The starting design is a 94-residue helical minibinder that lays its second and third helices against a RanBP2-type domain-containing protein from Fusarium. The target sequence may be just one domain of that protein.

Target: MAEKKPAPTIKVRDNLLYWKCNQTLQDNSTCGSFNEIKFNQCKDCKSRRGVGDDGTDAYGTKIAKLVSVNNTKGEELWQYNTEE

Starting design: SAANMSLRDLQRLAARLRRRHDRNFERYRRRNPGAADNIETLEFVRFLLDELRRKMDELEAAGGEISAAEARRLLRFYARILLAQRRKMRRIFQ

Co-folded model of the target and the binder:
């Protein structure tokens, strides 16, 4: 069942509203801050969102993971947990 | 009643709610540093209160009498989502 995930996509679905920053800070803790999807810089640690950060719906449920970032084009690939 | 509150009154209410949550969260995190799932829930609630305040500040910058009515709509929207977190919050802070 875990193998039925859709292919990664640049599409930001309507229900992908927030992202959780999983940046490791200098003290080895994890940032953990949530951010609105339209902002690609974490409001707390100032890191650009990166591979491994989680995408969530309005209720904070993790529905996607950021799996690739193309810094030249600014394109981001999201791996969703389920089909639309 | 909330129906007669100005945009500024609503901003002040949102700020009070945010500060109360922050105090409770800081205390909880200090006493429970390994409670990752609960801390994530408290982070998300903090974020929602921040977003509510930020969106009301944006309405204030846009100006006009409609801003207070729109701020009340935003408060109702975020309150619905915060109420959905309420069962988890009650267990966390009991």
């Amino acid at each position: 069942m875990a193998e039925k995930k859709p292919a990664p996509t640049i599409k930001v679905r309507d229900n992908l509203l927030y992202w959780k920053c999983n940046q490791t800070l200098q003290d080895n803790s994890t940032c953990g801050s949530f951010n609105e999807i339209k902002f690609n810089q974490c409001k707390d640690c100032k890191s650009r969102r990166g591979v491994g950060d989680d995408g969530t719906d309005a209720y904070g449920t993790k529905i996607a993971k950021l799996v690739s970032v193309n810094n030249t084009k600014g394109e981001e690939l999201w791996q969703y947990n389920t089909e639309e | 009643s909330a129906a007669n509150m100005s945009l500024r009154d609503l901003q002040r209410l949102a700020a009070r709610l945010r500060r109360r949550h922050d105090r409770n969260f800081e205390r909880y995190r200090r006493r429970n540093p390994g409670a990752a799932d609960n801390i994530e829930t408290l982070e998300f609630v903090r974020f929602l209160l921040d977003e509510l305040r930020r969106k009301m500040d944006e309405l204030e910058a846009a100006g006009g009498e409609i801003s207070a009515a729109e701020a009340r709509r935003l408060l109702r929207f975020y309150a619905r989502i915060l109420l959905a977190q309420r069962r988890k919050m009650r267990r966390i802070f009991q």

On binder helix 2, F44 and F47 pack against the target's strand residues Y18 and F34. At one edge of this aromatic patch, binder E40 forms salt bridges with target K20 and K62; at the other, binder K55 pairs with target E36. Helix 3 rests on the target loop containing A58 and Y59, using I81, A84 and Q85.

All structures and effects here are computed, and none has been confirmed by experiment. Each mutant is built on the current lead, meaning the best design so far, and compared with it.

F47Y adds a hydroxyl to the helix 2 ring that packs on target Y18, F34 and N35. The swap is predicted to be very harmful. The tyrosine keeps those partners, reaches target K43 and hydrogen bonds to the backbone of target E36, so the contacts alone don't explain the loss. One possibility is that burying the hydroxyl costs more than its bond repays.

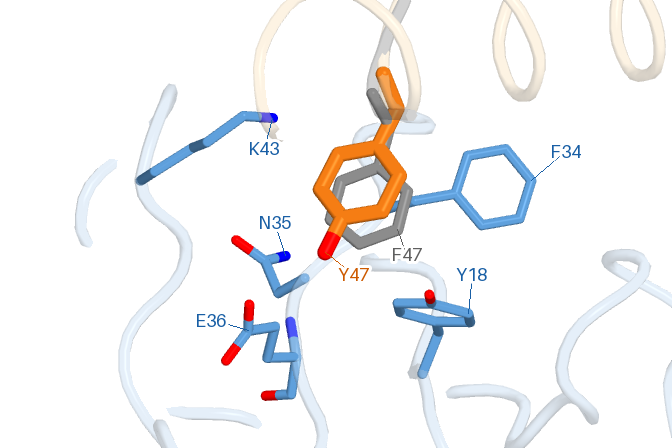
F47Y beside target Y18, F34, N35, E36 and K43, with the old side chain in gray, the new one in orange and target residues in blue. These views use one predicted model apiece and draw its polar contacts as dashes; some don't hold up in repeat predictions, and the text doesn't count them.

E43N/Q85E changes a helix 2 glutamate lying against target F34 and a helix 3 glutamine that hydrogen bonds to the target's Y59 backbone. Predicted affinity is lower. N43 only grazes the target, E85 has no lasting contact, and binder I81 leaves the A58/Y59 loop. Binder R80 and K88 gain hydrogen bonds to target Y18 and the Y59 backbone, apparently too little compensation. Either swap could be responsible.

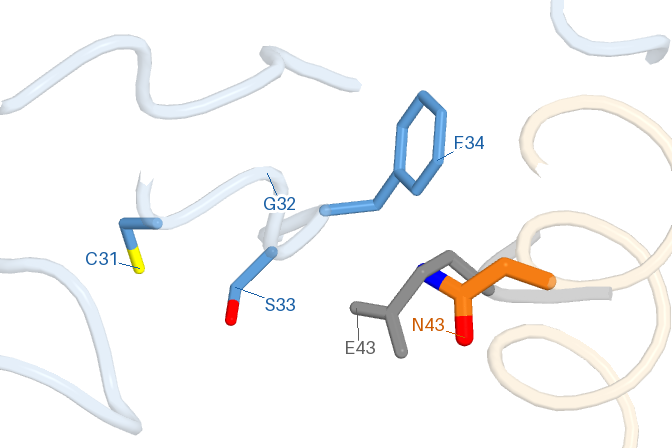
E43N with target C31, G32, S33 and F34.

F47S puts a small polar residue in place of the ring that covers target Y18, F34 and N35. This is expected to hurt badly. No reliable binding pose emerges, probably because serine is too small to cover the aromatic patch as phenylalanine does.

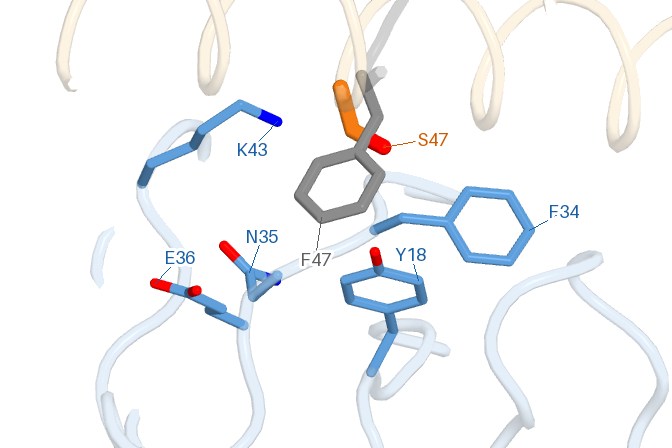
F47S laid onto the earlier design's pose, with target Y18, F34, N35, E36 and K43.

In F44S/Y78V, the binder gives up F44, which sits among target Y18, F34, Y59 and G60, and helix 3's Y78, which just brushes Y18. Predicted affinity is far lower, and the binder cannot be placed with confidence. F44 is the likelier cause given its central position, though the two swaps are not tested apart.

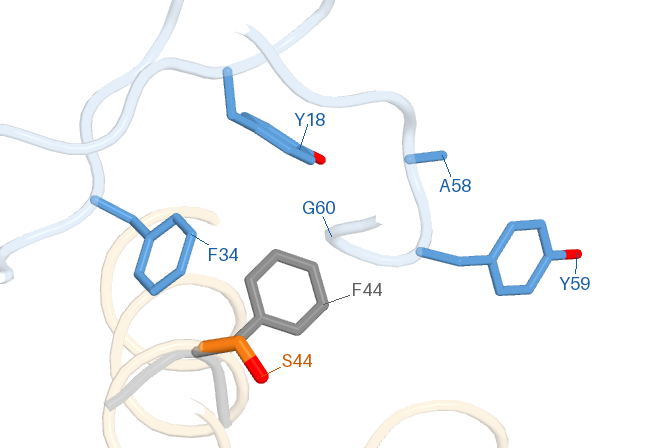
F44S laid onto the earlier design's pose, near target Y18, F34, A58, Y59 and G60.

E65R reverses a charge in the binder loop between helices 2 and 3, where the glutamate has no consistent target contact. It is predicted to be helpful, and this mutant becomes the current lead. The arginine doesn't engage the target either, but binder E43 now packs on target G32, and binder F77 on target A58. The effect seems indirect, perhaps a small change in how the helices settle.

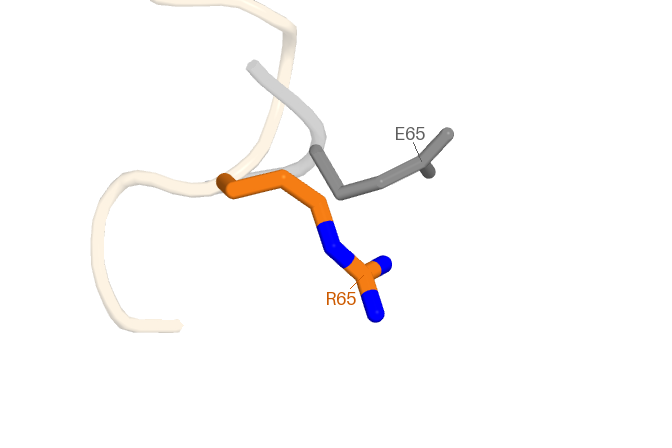
E65R, with no target residue close enough to draw.

E40D/Y78L shortens the acid that packs on target K20 and F34 and pairs with K20 and K62, while replacing the tyrosine at the fringe of target Y18. The pair is expected to hurt a great deal. D40 keeps both salt bridges but no longer reaches F34, and L78 makes no stable contact. Binder F77 and I81 lose target A58, although F44 picks it up. Keeping the charge is evidently not enough here; glutamate's length may matter, but so may the loss of Y78.

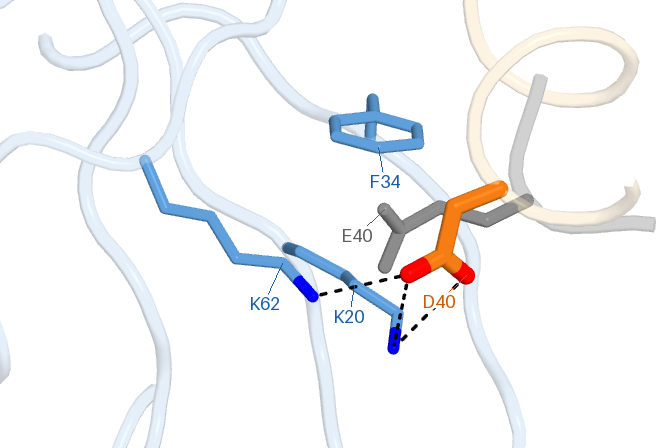
E40D among target K20, F34 and K62.

E43M/F44D alters neighbors on helix 2. In the current lead, E43 lies along target G32, S33 and F34, near the like charge of the target's D44, while binder F44 packs on Y18, F34, Y59 and G60. The combination is predicted to be very harmful, and no dependable pose is found. Burying a carboxylate among aromatic rings is costly, which could mask anything the methionine offers.

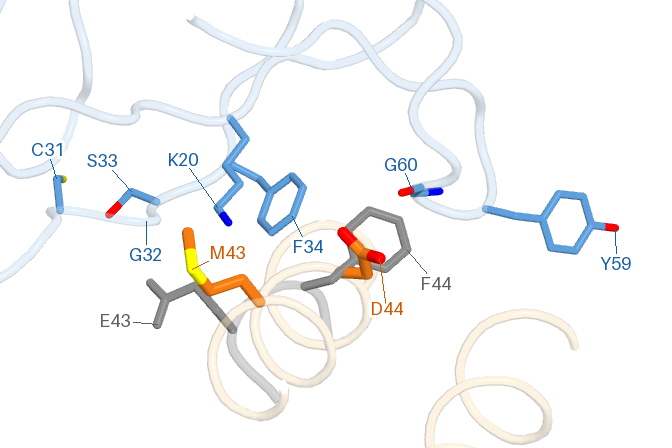
E43M/F44D laid onto the earlier design's pose, with target K20, C31, G32, S33, F34, Y59 and G60.

A35D places an acid in the loop before binder helix 2, where the alanine has no regular partner on the target. Predicted affinity is about the same, so the current lead stays. The aspartate also keeps clear of the target, which likely explains the tolerance.

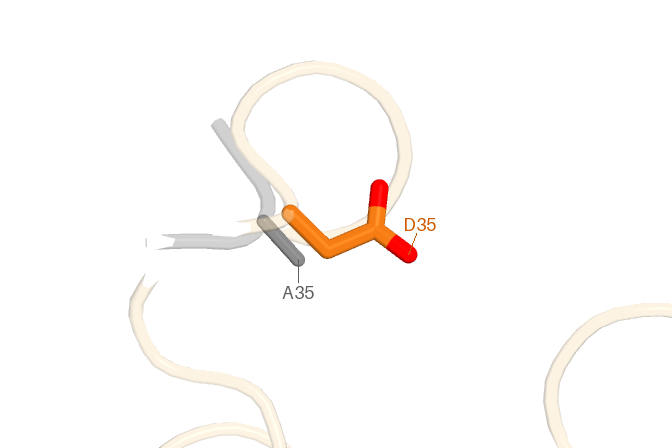
A35D, with no target residue near enough to show.

E40R turns the binder's partner for target K20 and K62, which also packs on F34, into a positive residue. Predicted affinity drops sharply. The arginine finds a salt bridge with target D54 but loses the glutamate's contacts. Elsewhere, binder F47 lets go of target N35, E51 of E36, and F77 of A58. With only this position changed, the natural inference is that a site flanked by lysines prefers an acid.

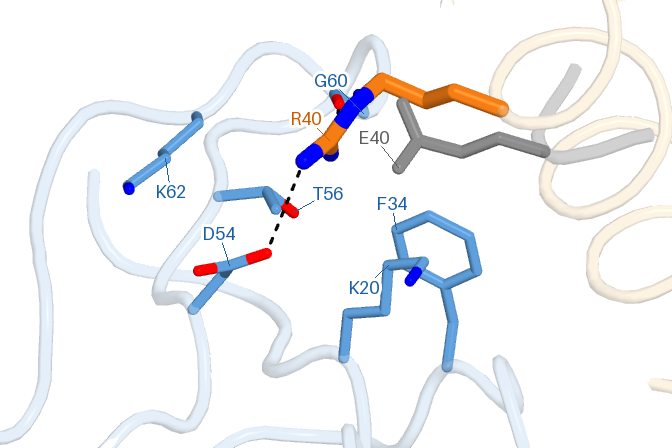
E40R with target K20, F34, D54, T56, G60 and K62.

F47I/R80V swaps the ring on target Y18, F34 and N35 for a branched aliphatic side chain, and trims a helix 3 arginine that skims target Y59. The mutant is predicted to be very harmful and yields no trustworthy pose. Isoleucine is hydrophobic but may lack the reach and flat face this patch suits. Valine, a poor helix former, could add to the damage.

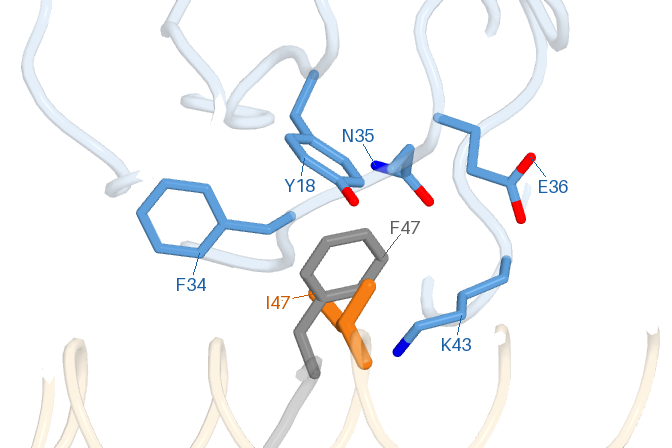
F47I near target Y18, F34, N35, E36 and K43.

E43S/F44D pairs a serine, at the position lying along target G32, S33 and F34, with an aspartate in place of the ring among Y18, F34, Y59 and G60. It is expected to hurt severely. The binder again has no well-defined placement. Similar results with methionine and serine at 43 point toward the shared F44D, although that swap is never made alone.

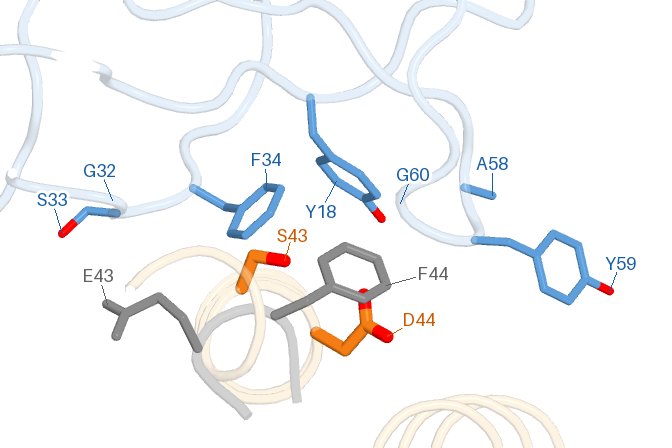
E43S/F44D laid onto the earlier design's pose, with target Y18, G32, S33, F34, A58, Y59 and G60.

L10I exchanges one hydrophobic isomer for another on binder helix 1, at a position with no sustained target contact. The swap is predicted to be harmless, though with no gain to carry forward. Isoleucine stays off the target too, so the interface probably has little to register.

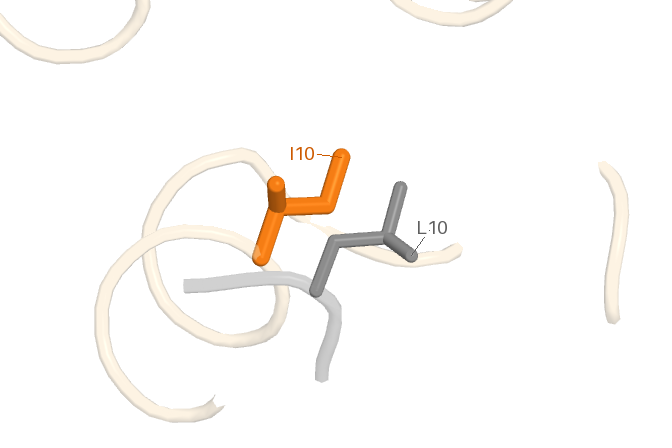
L10I, with no target residue within drawing range.

E40Q/F47Q puts neutral amides at both the acid that pairs with target K20 and K62 and the ring on Y18, F34 and N35. Predicted affinity is much lower. The pose shifts: Q40 hydrogen bonds to target K20 and the G60 backbone, Q47 to the F34 backbone, and both pack on F34. Binder E43 and E51 lose packing, and binder R54 ends up near the like charge of target K43. The new hydrogen bonds seem a poor trade for salt bridges and aromatic packing together.

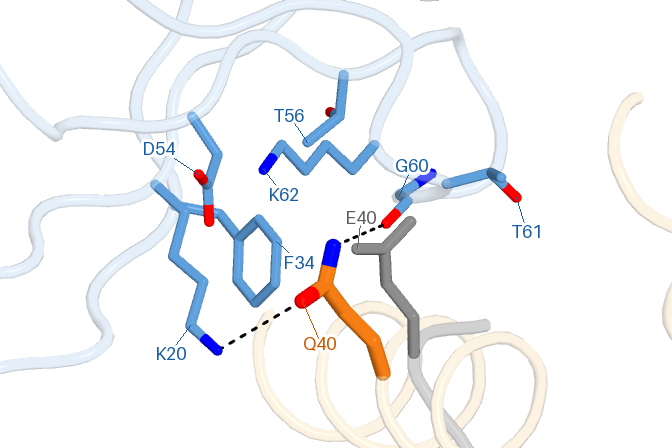
E40Q with the old binder laid onto the new pose, near target K20, F34, D54, T56, G60, T61 and K62.

I81L reshapes the helix 3 side chain resting on target A58 and Y59. Predicted affinity hardly moves, and the swap is not kept. Leucine packs on the same residues, suggesting that this loop accepts either aliphatic shape. Binder K55 regains its salt bridge with target E36, while binder E43 and F77 lose G32 and A58 respectively.

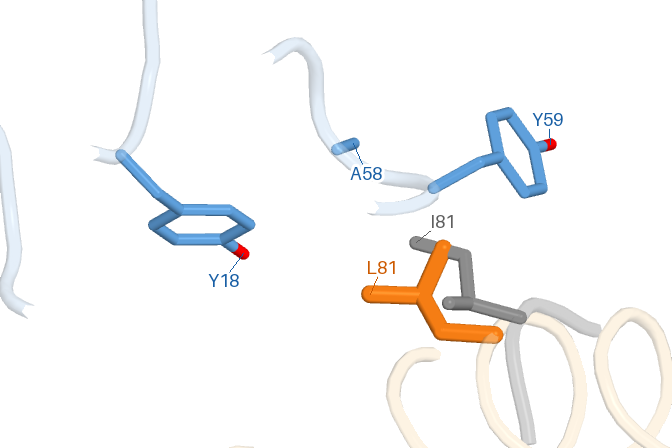
I81L against target Y18, A58 and Y59.

Q11R/G63A changes a helix 1 glutamine and a binder loop glycine, neither in steady touch with the target. The pair is expected to help, and it joins E65R in the current lead. Neither new residue engages the target. Instead, binder L48 meets target Y18 and binder K88 bonds to the Y59 backbone, while binder E40 and E43 come off F34 and E43 also leaves G32. Alanine might stiffen the loop, but the contacts give no clear cause, and neither swap can be credited alone.

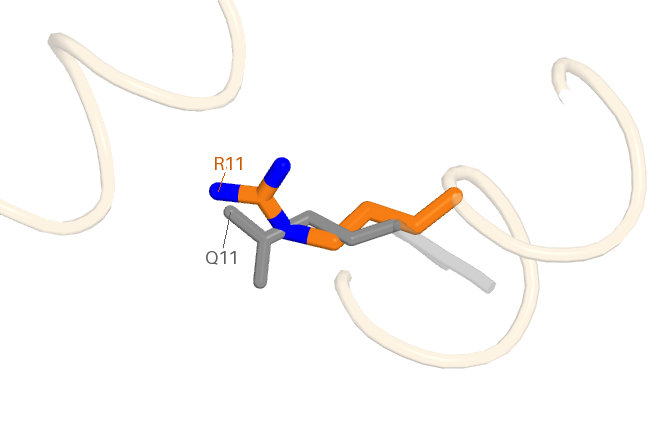
Q11R with the old binder laid onto the new pose and no target residue close enough to draw.

A71R/R80E makes two charge changes on helix 3, where A71 is off the interface and R80 lightly touches target Y59. Together they are predicted to be harmless but no better, leaving the current lead in place. R71 finds no partner and E80 still just grazes Y59, so both positions appear peripheral.

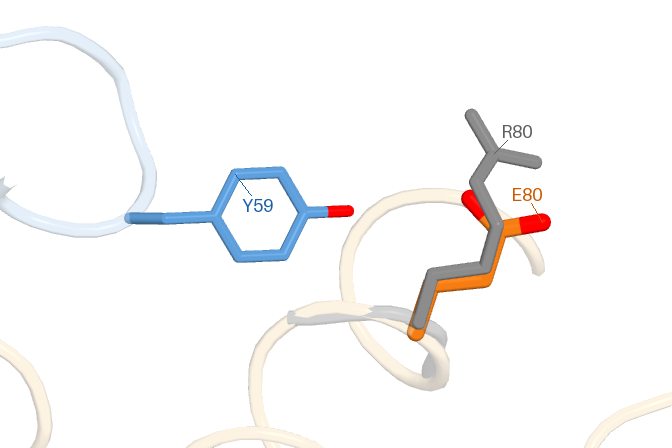
R80E beside target Y59.

F47N introduces a short amide where the ring packs on target Y18, F34 and N35. Predicted affinity is roughly unchanged, and the swap is not adopted. The binder, however, takes a different pose, in which N47 has no persistent target contact. The tie therefore compares two ways of docking and does not show that asparagine can do the ring's job in the original one.

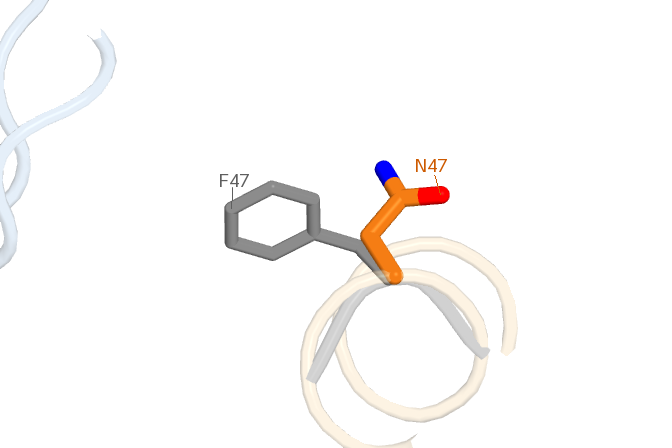
F47N with the old binder laid onto the new pose and no target residue near enough to show.

L48A/E51V changes two helix 2 residues that pack on target Y18. E51 also lies against target E36, putting two negative charges close together. Predicted affinity is higher, and this mutant becomes the current lead. V51 keeps the packing on Y18 and E36 without the like charge, A48 drops out of contact, and binder E40 returns to target F34. Relief of repulsion is a plausible reason, though the smaller residue at 48 may contribute.

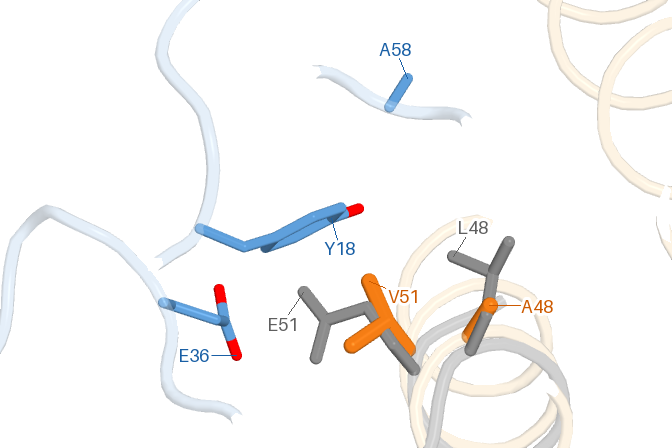
L48A/E51V with target Y18, E36 and A58.

The best design overall carries Q11R/L48A/E51V/G63A/E65R. Its predicted affinity is far higher than that of the starting design, and its interface is modelled with confidence.

Final design: SAANMSLRDLRRLAARLRRRHDRNFERYRRRNPGAADNIETLEFVRFALDVLRRKMDELEAAAGRISAAEARRLLRFYARILLAQRRKMRRIFQ

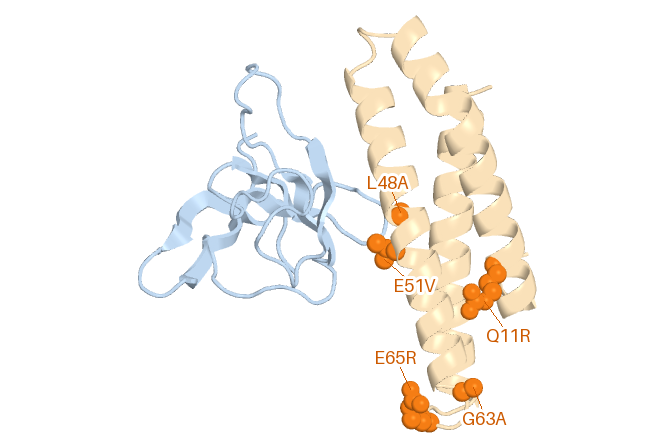
The whole final complex, with the target in pale blue, the binder in pale orange and side chains that differ from the start as orange spheres.

For this pose, the predictions favor phenylalanines at binder positions 44 and 47, covering target Y18 and F34 and extending to Y59, G60 and N35. Every mutant lacking F44 loses its pose, though each has a second swap. Replacements at 47, even tyrosine, come with a large predicted loss, except for asparagine, which ties by docking differently.

Around that core, the predictions favor glutamate at binder 40 to pair with target K20 and K62. Arginine there is predicted to be harmful, as are the double mutants carrying aspartate or glutamine. Near target E36, the best design replaces an acid with valine at 51, alongside alanine at 48, and supplies a salt bridge from R54. The target's A58/Y59 loop suits hydrophobic packing from binder F77, A84 and isoleucine or leucine at 81, with K88 bonding to the Y59 backbone.

The things to avoid appear to be small or charged residues in the aromatic core and like charges facing the target's lysines or E36. Positions away from the interface are also worth exploring, since swaps there can raise predicted affinity without touching the target.